The starting design was a 69-residue minibinder that laid its second and third helices across the β-sheet of an ester cyclase from Streptosporangiales. All structures and binding effects described here were computed rather than measured, and may be mistaken.

Target sequence: MEKLQATAREFYTAIDSQDWNTVERLVTPDFVAQVSDSSPMELPAWRQQLEMFHQGFPDGHHIIDEYVIGANAVVTRCRFQGTHTGVFHEIAPTGRDVSAGVIHIDHFIDGKIARHLGQLNMLGMLSQLRATPERD

Starting binder sequence: MSDVERLREAVERVRRAAERGDKPGIREPRKEAMDLIYEILSGPDPEAKAQARELAAELIRILREALGP

Predicted starting complex, target first:
Amino acid sequence: MEKLQATAREFYTAIDSQDWNTVERLVTPDFVAQVSDSSPMELPAWRQQLEMFHQGFPDGHHIIDEYVIGANAVVTRCRFQGTHTGVFHEIAPTGRDVSAGVIHIDHFIDGKIARHLGQLNMLGMLSQLRATPERD
Amino acid sequence: MSDVERLREAVERVRRAAERGDKPGIREPRKEAMDLIYEILSGPDPEAKAQARELAAELIRILREALGP
Repeated sequence: MEKLQATAREFYTAIDSQDWNTVERLVTPDFVAQVSDSSPMELPAWRQQLEMFHQGFPDGHHIIDEYVIGANAVVTRCRFQGTHTGVFHEIAPTGRDVSAGVIHIDHFIDGKIARHLGQLNMLGMLSQLRATPERD
Repeated sequence: MSDVERLREAVERVRRAAERGDKPGIREPRKEAMDLIYEILSGPDPEAKAQARELAAELIRILREALGP
């Protein structure tokens, strides 16, 4: 139980620091990620998606609000935070700070992450990058 | 009615779609379940949060068995 939480914490720390050697050590050889509407992704494809986020938000990171430990799973409720200083989804840098809710479920086999599910509030995040609304 | 009841229903719809081999039919109830897990865990009710934890573990087990790496 505590070991699964420690592994999940290390996993998100490694993602945030772009430490791909650590990420590879923490996952199974047949690891699959699936985030929001994506098709299932093996590690190389998922890494490319994460690199797009780091390009837009070089200081992008997860604030873990809660770990919820299951039998062979860890649920992580968190916020993705960063400053928009690079191009992201074809939006030129705005300098704005973002905070978007993320829920993850990580399934473990033999102490390693075999399947990673995520749901990011992308619409909320993109709305935060929008120019000042003229309403009100 | 309750968010936990809606979550349980969404997970059951994922299970039924998986049992039928209906991979496209998994997508919407999976997304609904993930959103409900986020909402329940963001709220104050410890019993609802405990049930969401169990249903999240069930969800990812179903998906692993149905979709495979």

On the binder's second helix, Met34 rested on a largely nonpolar patch around target Ile103, Ile105 and Leu117, while Tyr38 covered target Arg77 and Gly101 to Ile103. Ala56, Ile60 and Leu63 extended the packing along the third helix. Binder Lys31 and Lys49 formed salt bridges with target Asp37 and Glu66, respectively. Below, residues belong to the binder unless assigned to the target.

## Design 1

Methionine in place of Lys31, valine in place of Ile37, tyrosine in place of Leu41 and arginine in place of Pro69 produced much looser predicted binding than the starting design. No reliable pose emerged. Removing the Lys31 salt bridge or crowding target Val68 with tyrosine may have contributed, but the changes could not be separated.

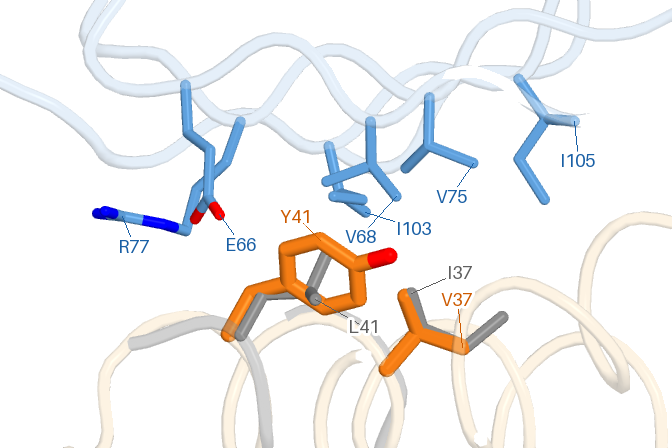
Tyrosine in place of Leu41 and valine in place of Ile37, overlaid on the earlier pose near target Val68 and Ile103, with old side chains gray, new ones orange and target residues blue. The close-ups each come from a single predicted structure, whose polar contacts are dashed; the description keeps to bonds found in a majority of the models.

## Design 2

Proline in place of Ala56 was flagged for a large predicted loss of affinity. Alanine had sat against target Ile105, and the variant could not be placed with confidence. Proline lacks a backbone amide hydrogen and probably disturbed the third helix.

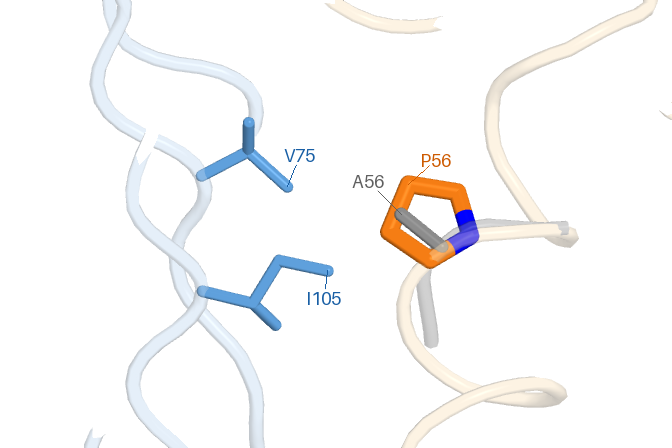
Proline in place of Ala56, near target Val75 and Ile105.

## Design 3

With tyrosine in place of Arg30, modelled binding came out weaker than for the starting design. Arginine had touched target Gln34 and hydrogen-bonded to the backbone of target Ser36. Tyrosine lay instead on target Leu117, which Met34 no longer reached, suggesting that the ring competed with existing packing.

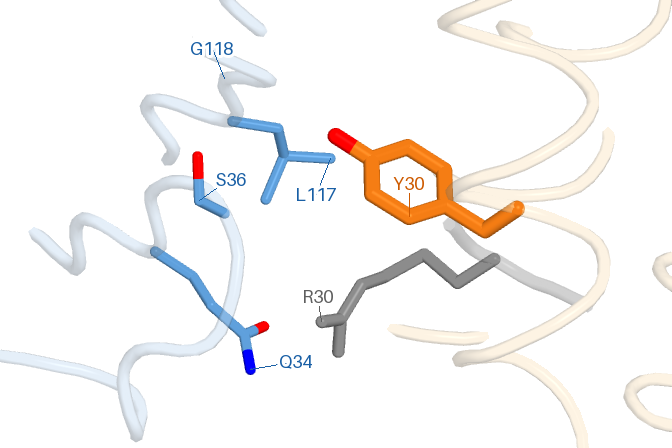
Tyrosine in place of Arg30, with target Gln34, Ser36 and Leu117.

## Design 4

Glutamine in place of Arg27 produced much tighter predicted binding than the start, and this became the working design. A hydrogen bond to the backbone of target Asp37 gave way to a glancing contact with target Gln34, and Arg30 lost its bond to target Ser36. Farther along the second helix, Met34 reached target His104, while Leu41 and Ser42 engaged target Arg77. The benefit may therefore have come from the helix settling differently on the sheet.

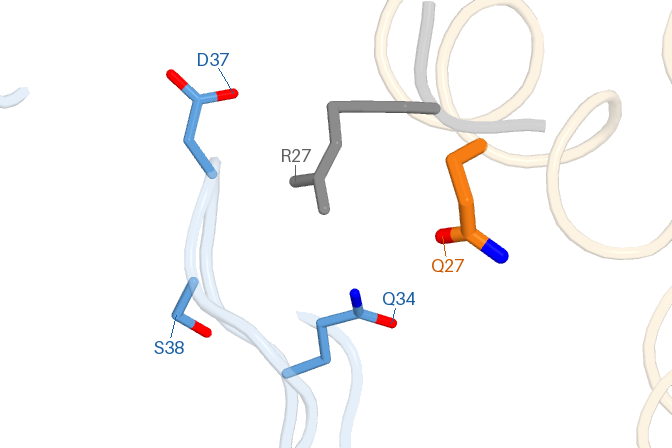
Glutamine in place of Arg27, near target Gln34 and Asp37.

## Design 5

Serine in place of Asp35 was predicted to leave affinity about unchanged and was not adopted. Aspartate had hydrogen-bonded to target Gln119, which the shorter serine only grazed, so that bond apparently contributed little.

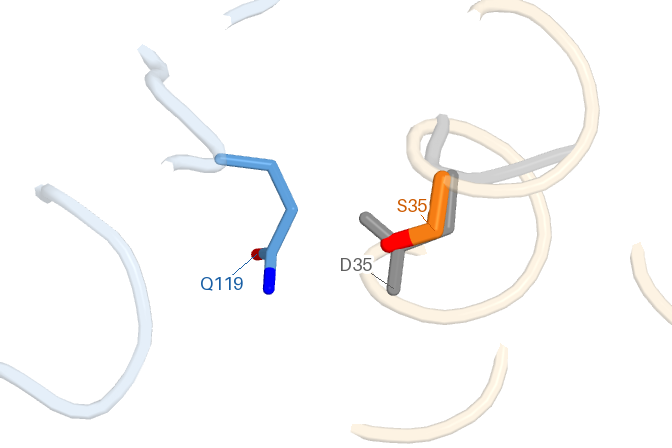
Serine in place of Asp35, beside target Gln119.

## Design 6

With leucine in place of Ile37 and phenylalanine in place of Pro69, computed binding came out stronger than for the working design, and both were carried forward. Leucine made less contact with target Ile103 than isoleucine had. The terminal proline had rested on target Ile109, whereas phenylalanine also covered target His107 and Arg115. That broader contact may have helped, although neither change was tested alone.

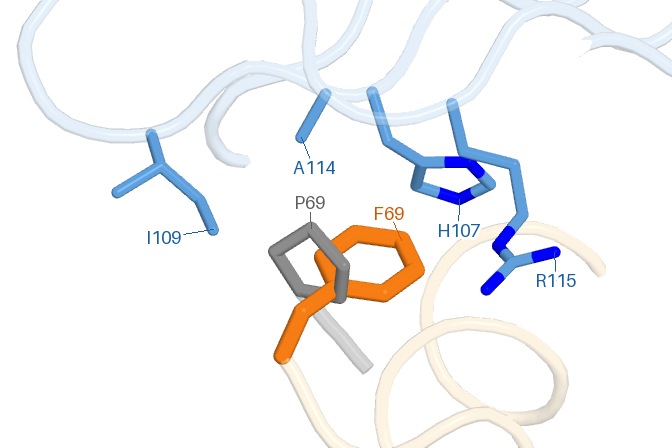
Phenylalanine in place of Pro69, with target His107, Ile109 and Arg115.

## Design 7

Serine in place of Asp35, leucine in place of Ala57, glutamate in place of Arg64 and proline in place of Phe69 produced tighter predicted binding, giving a new working design. Leu57 reached target Val68, where alanine had made no steady contact. Position 64 exchanged a hydrogen bond to the backbone of target Phe108 for one to target Asn72, and lay against target His107. Since Ser35 had been neutral alone and Pro69 gave up contacts, Leu57 and Glu64 were the likelier contributors.

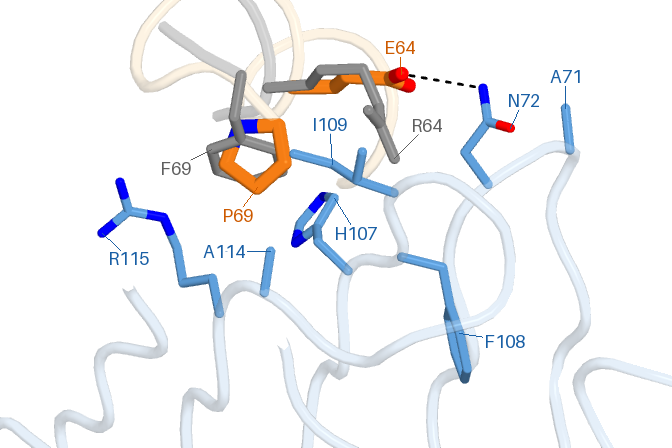
Glutamate in place of Arg64 and proline in place of Phe69, near target Asn72, His107 and Ile109.

## Design 8

Glutamine in place of Ser42 and tryptophan in place of Ala56 were flagged for a steep fall in predicted affinity. No dependable pose was found. Ser42 had hydrogen-bonded to target Arg77, and Ala56 had just brushed target Val68. Tryptophan may have been too bulky to fit between helix and sheet, though glutamine could also have mattered.

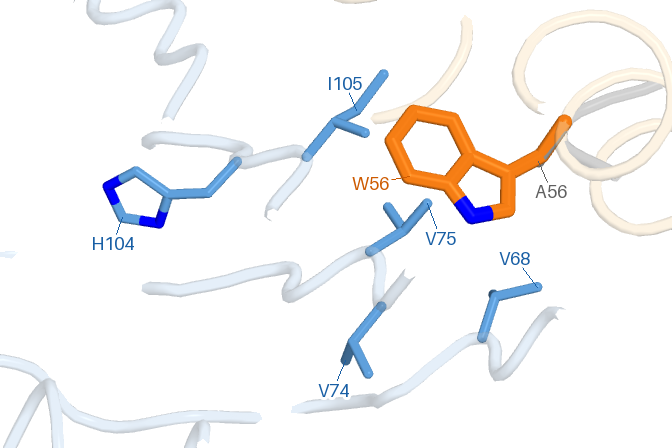
Tryptophan in place of Ala56, overlaid on the earlier pose near target Val68, Val75 and Ile105.

## Design 9

With glutamate in place of Leu41, modelled binding came out far weaker than for the working design. Glutamate preserved leucine's packing and backbone hydrogen bond with target Arg77, but brought a negative charge close to target Glu66, and the binder shifted. Repulsion and the cost of partly burying a carboxylate were plausible causes.

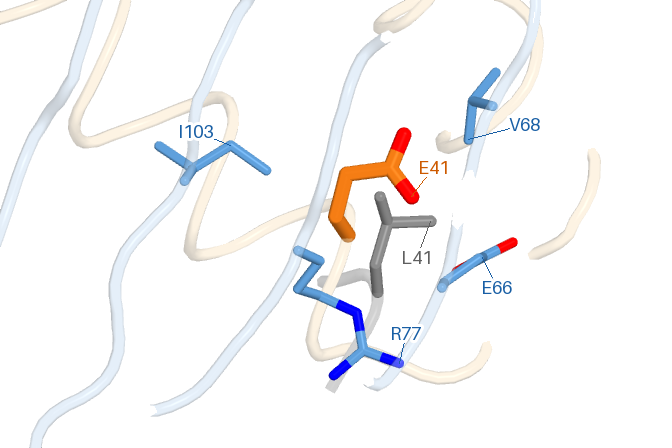
Glutamate in place of Leu41, with target Glu66, Arg77 and Ile103.

## Design 10

Tyrosine in place of Arg30 and phenylalanine in place of Leu63 produced much looser predicted binding than the working design. The original residues had packed against target Leu117 and His107, respectively, but the rings only skimmed them. The binder moved, and Met34 lost target Leu117 and Gly118, as though the added bulk prevented close seating.

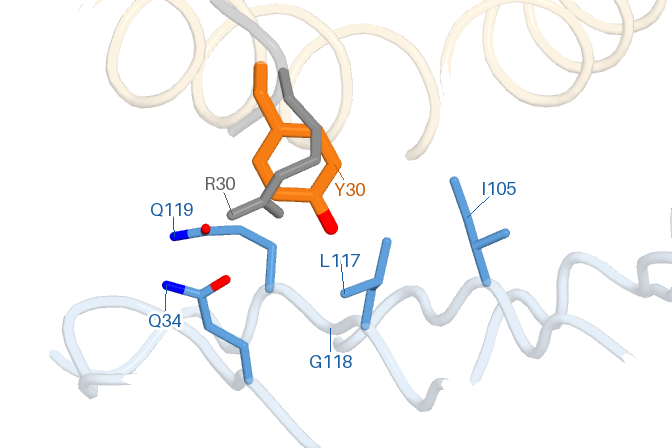
Tyrosine in place of Arg30, near target Ile105, Leu117 and Gly118.

## Design 11

Leucine in place of Ile60 registered as neutral for predicted affinity and was not retained. Both isomers packed against target Ala73 and Val75. Leucine added target Ile105 but lost a backbone hydrogen bond to target His107, apparently an even trade.

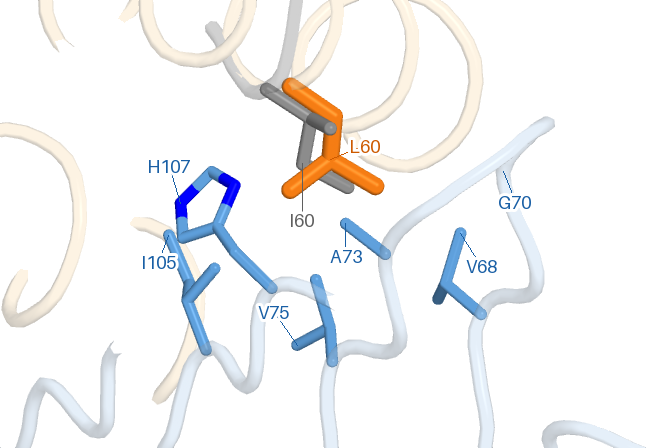
Leucine in place of Ile60, with target Ala73, Val75, Ile105 and His107.

## Design 12

With glutamine in place of Arg30 and arginine in place of Leu41, computed binding came out far weaker than for the working design. Neither new residue held a steady contact, so their packing on target Leu117 and Arg77 disappeared. The pose changed, and Arg53 lost its salt bridge to target Glu66. Arginine may have been poorly tolerated beside the likewise positive target Arg77.

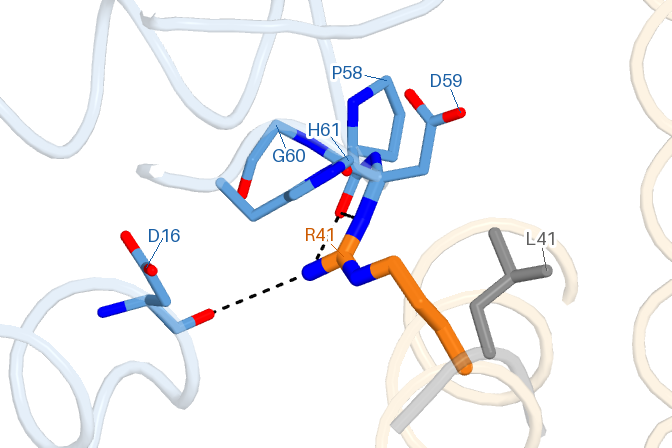
Arginine in place of Leu41, with the old binder overlaid on the new pose near target Asp16, Asp59 and His61.

## Design 13

Glutamate in place of Arg30 produced looser predicted binding than the working design. It stayed on target Leu117 and gained a salt bridge to target Arg115, but Leu41 lost its hold on target Arg77. An attraction at one end of the helix may have cost the fit at the other.

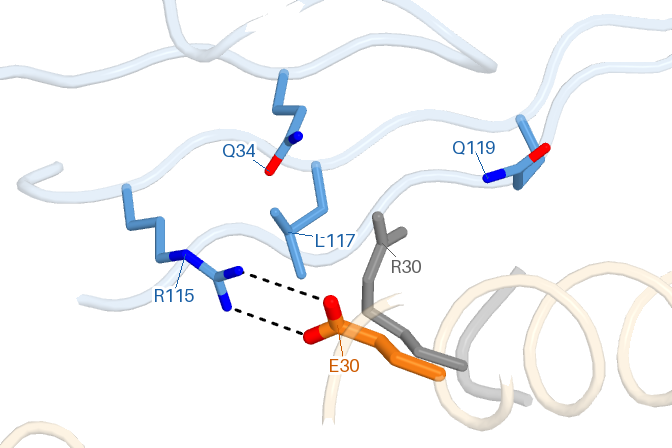
Glutamate in place of Arg30, near target Arg115 and Leu117.

## Design 14

Alanine in place of Ser35, asparagine in place of Tyr38, histidine in place of Leu41 and leucine in place of Ala56 were flagged for a large predicted affinity loss. Ala35 met target Gln119, Asn38 hydrogen-bonded to the target backbone at Gly101 and Gln119, and Leu56 lay on target Val68 and Val75. However, target Arg77 lost both the tyrosine ring and its backbone bond from position 41. These mixed contacts did not readily explain so large a drop.

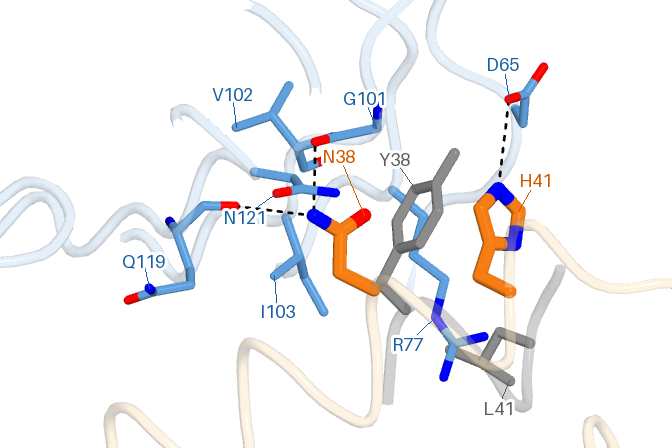
Asparagine in place of Tyr38 and histidine in place of Leu41, with target Arg77, Gly101 and Gln119.

## Design 15

With tyrosine in place of Met34 and tryptophan in place of Tyr38, modelled binding came out much weaker than for the working design. The variant had no trustworthy pose. Flexible methionine had spanned target Ile103 to Ile105 and Leu117 to Gln119, with Tyr38 packed alongside. Enlarging both probably overfilled the centre of the interface.

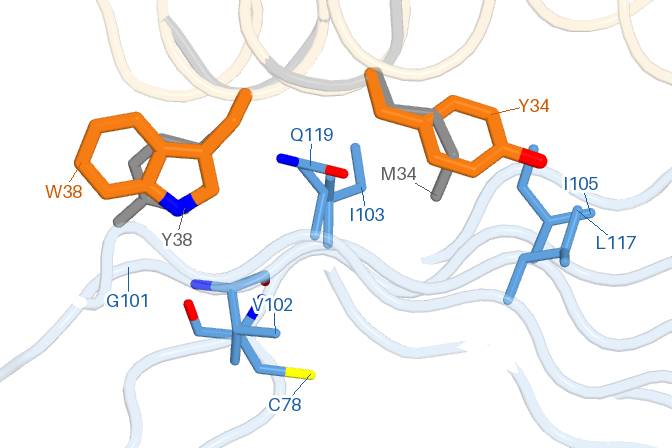
Tyrosine in place of Met34 and tryptophan in place of Tyr38, overlaid on the earlier pose near target Ile103, Ile105 and Leu117.

## Design 16

Leucine in place of Pro69 produced predicted binding equivalent to that of the working design, which was kept. Leucine touched target His107 as well as Ile109, but backbone hydrogen bonds from Ile60 to target His107 and from Leu67 to target Arg115 were lost. The terminus seemed to tolerate different nonpolar residues.

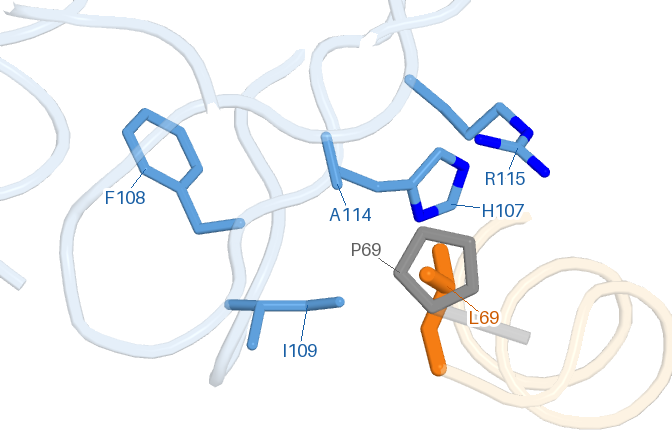
Leucine in place of Pro69, near target His107, Ile109 and Arg115.

## Design 17

Alanine in place of Ser35 and lysine in place of Arg53 were predicted to make little difference to affinity, and neither was adopted. Alanine, like serine, scarcely reached target Gln119. Lysine maintained the salt bridge to target Glu66, suggesting that either positive side chain could serve.

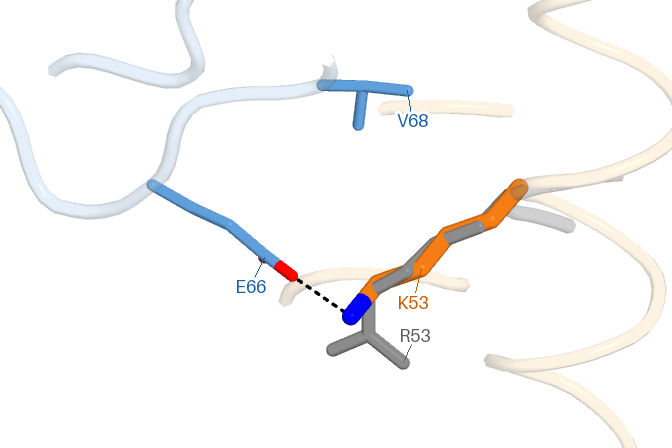
Lysine in place of Arg53, with target Glu66 and Val68.

## Design 18

With histidine in place of Tyr38 and glutamate in place of Leu63, computed binding came out weaker than for the working design. Histidine kept the tyrosine's partners, while position 63 traded packing on target His107 for a salt bridge to target Arg115. Nearby, Ile60, Glu64 and Leu67 lost hydrogen bonds to the target. This suggested a disturbed third helix, although the smaller ring could have shared responsibility.

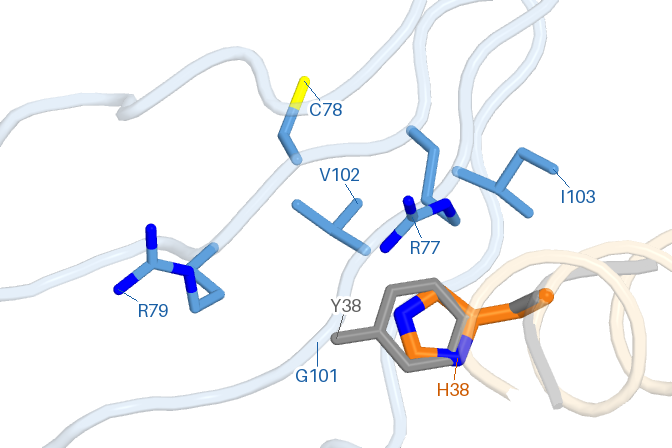
Histidine in place of Tyr38, near target Arg77, Gly101, Val102 and Ile103.

## Final design

Design 7 was the best overall, with far stronger predicted binding than the start. It carried Gln27, Ser35, Leu37, Leu57 and Glu64, with position 69 restored to proline.

Final binder sequence: MSDVERLREAVERVRRAAERGDKPGIQEPRKEAMSLLYEILSGPDPEAKAQARELALELIRILEEALGP

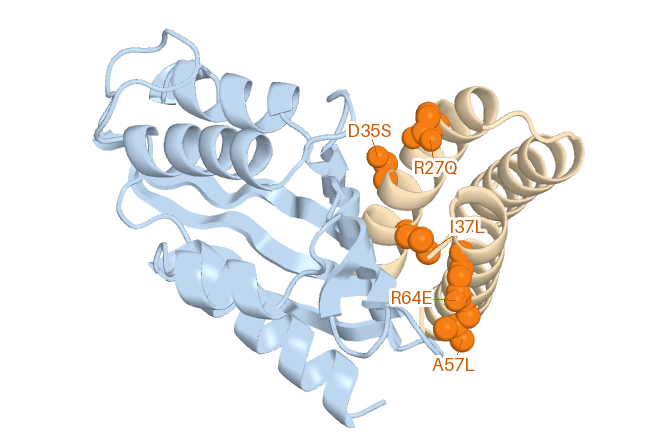
The final complex, with the target pale blue, the binder pale orange and side chains that differ from the start as orange spheres.

The predictions favored two helices seated closely on the target's sheet. One supplied a flexible, nonpolar Met34 over target Ile103, Ile105 and Leu117, together with aromatic Tyr38, aliphatic Leu41 and small, polar Ser42 around target Arg77. Glutamine was preferred to arginine at position 27, and arginine to tyrosine or glutamate at 30. The other helix supplied aliphatic side chains at 57, 60 and 63, flanked by a positive charge at 53 for target Glu66 and by Glu64 for target Asn72. Positions 35 and 69 were permissive.

The predictions disfavored proline at 56 and glutamate at 41. Evidence from combined changes also argued against bulk at 56, other polar or aromatic residues at 41, and enlarging 34 and 38 together. New salt bridges to target Arg115 came with lost contacts elsewhere and weaker predicted binding, so preserving the fit of both helices appeared to matter more than adding a charge pair.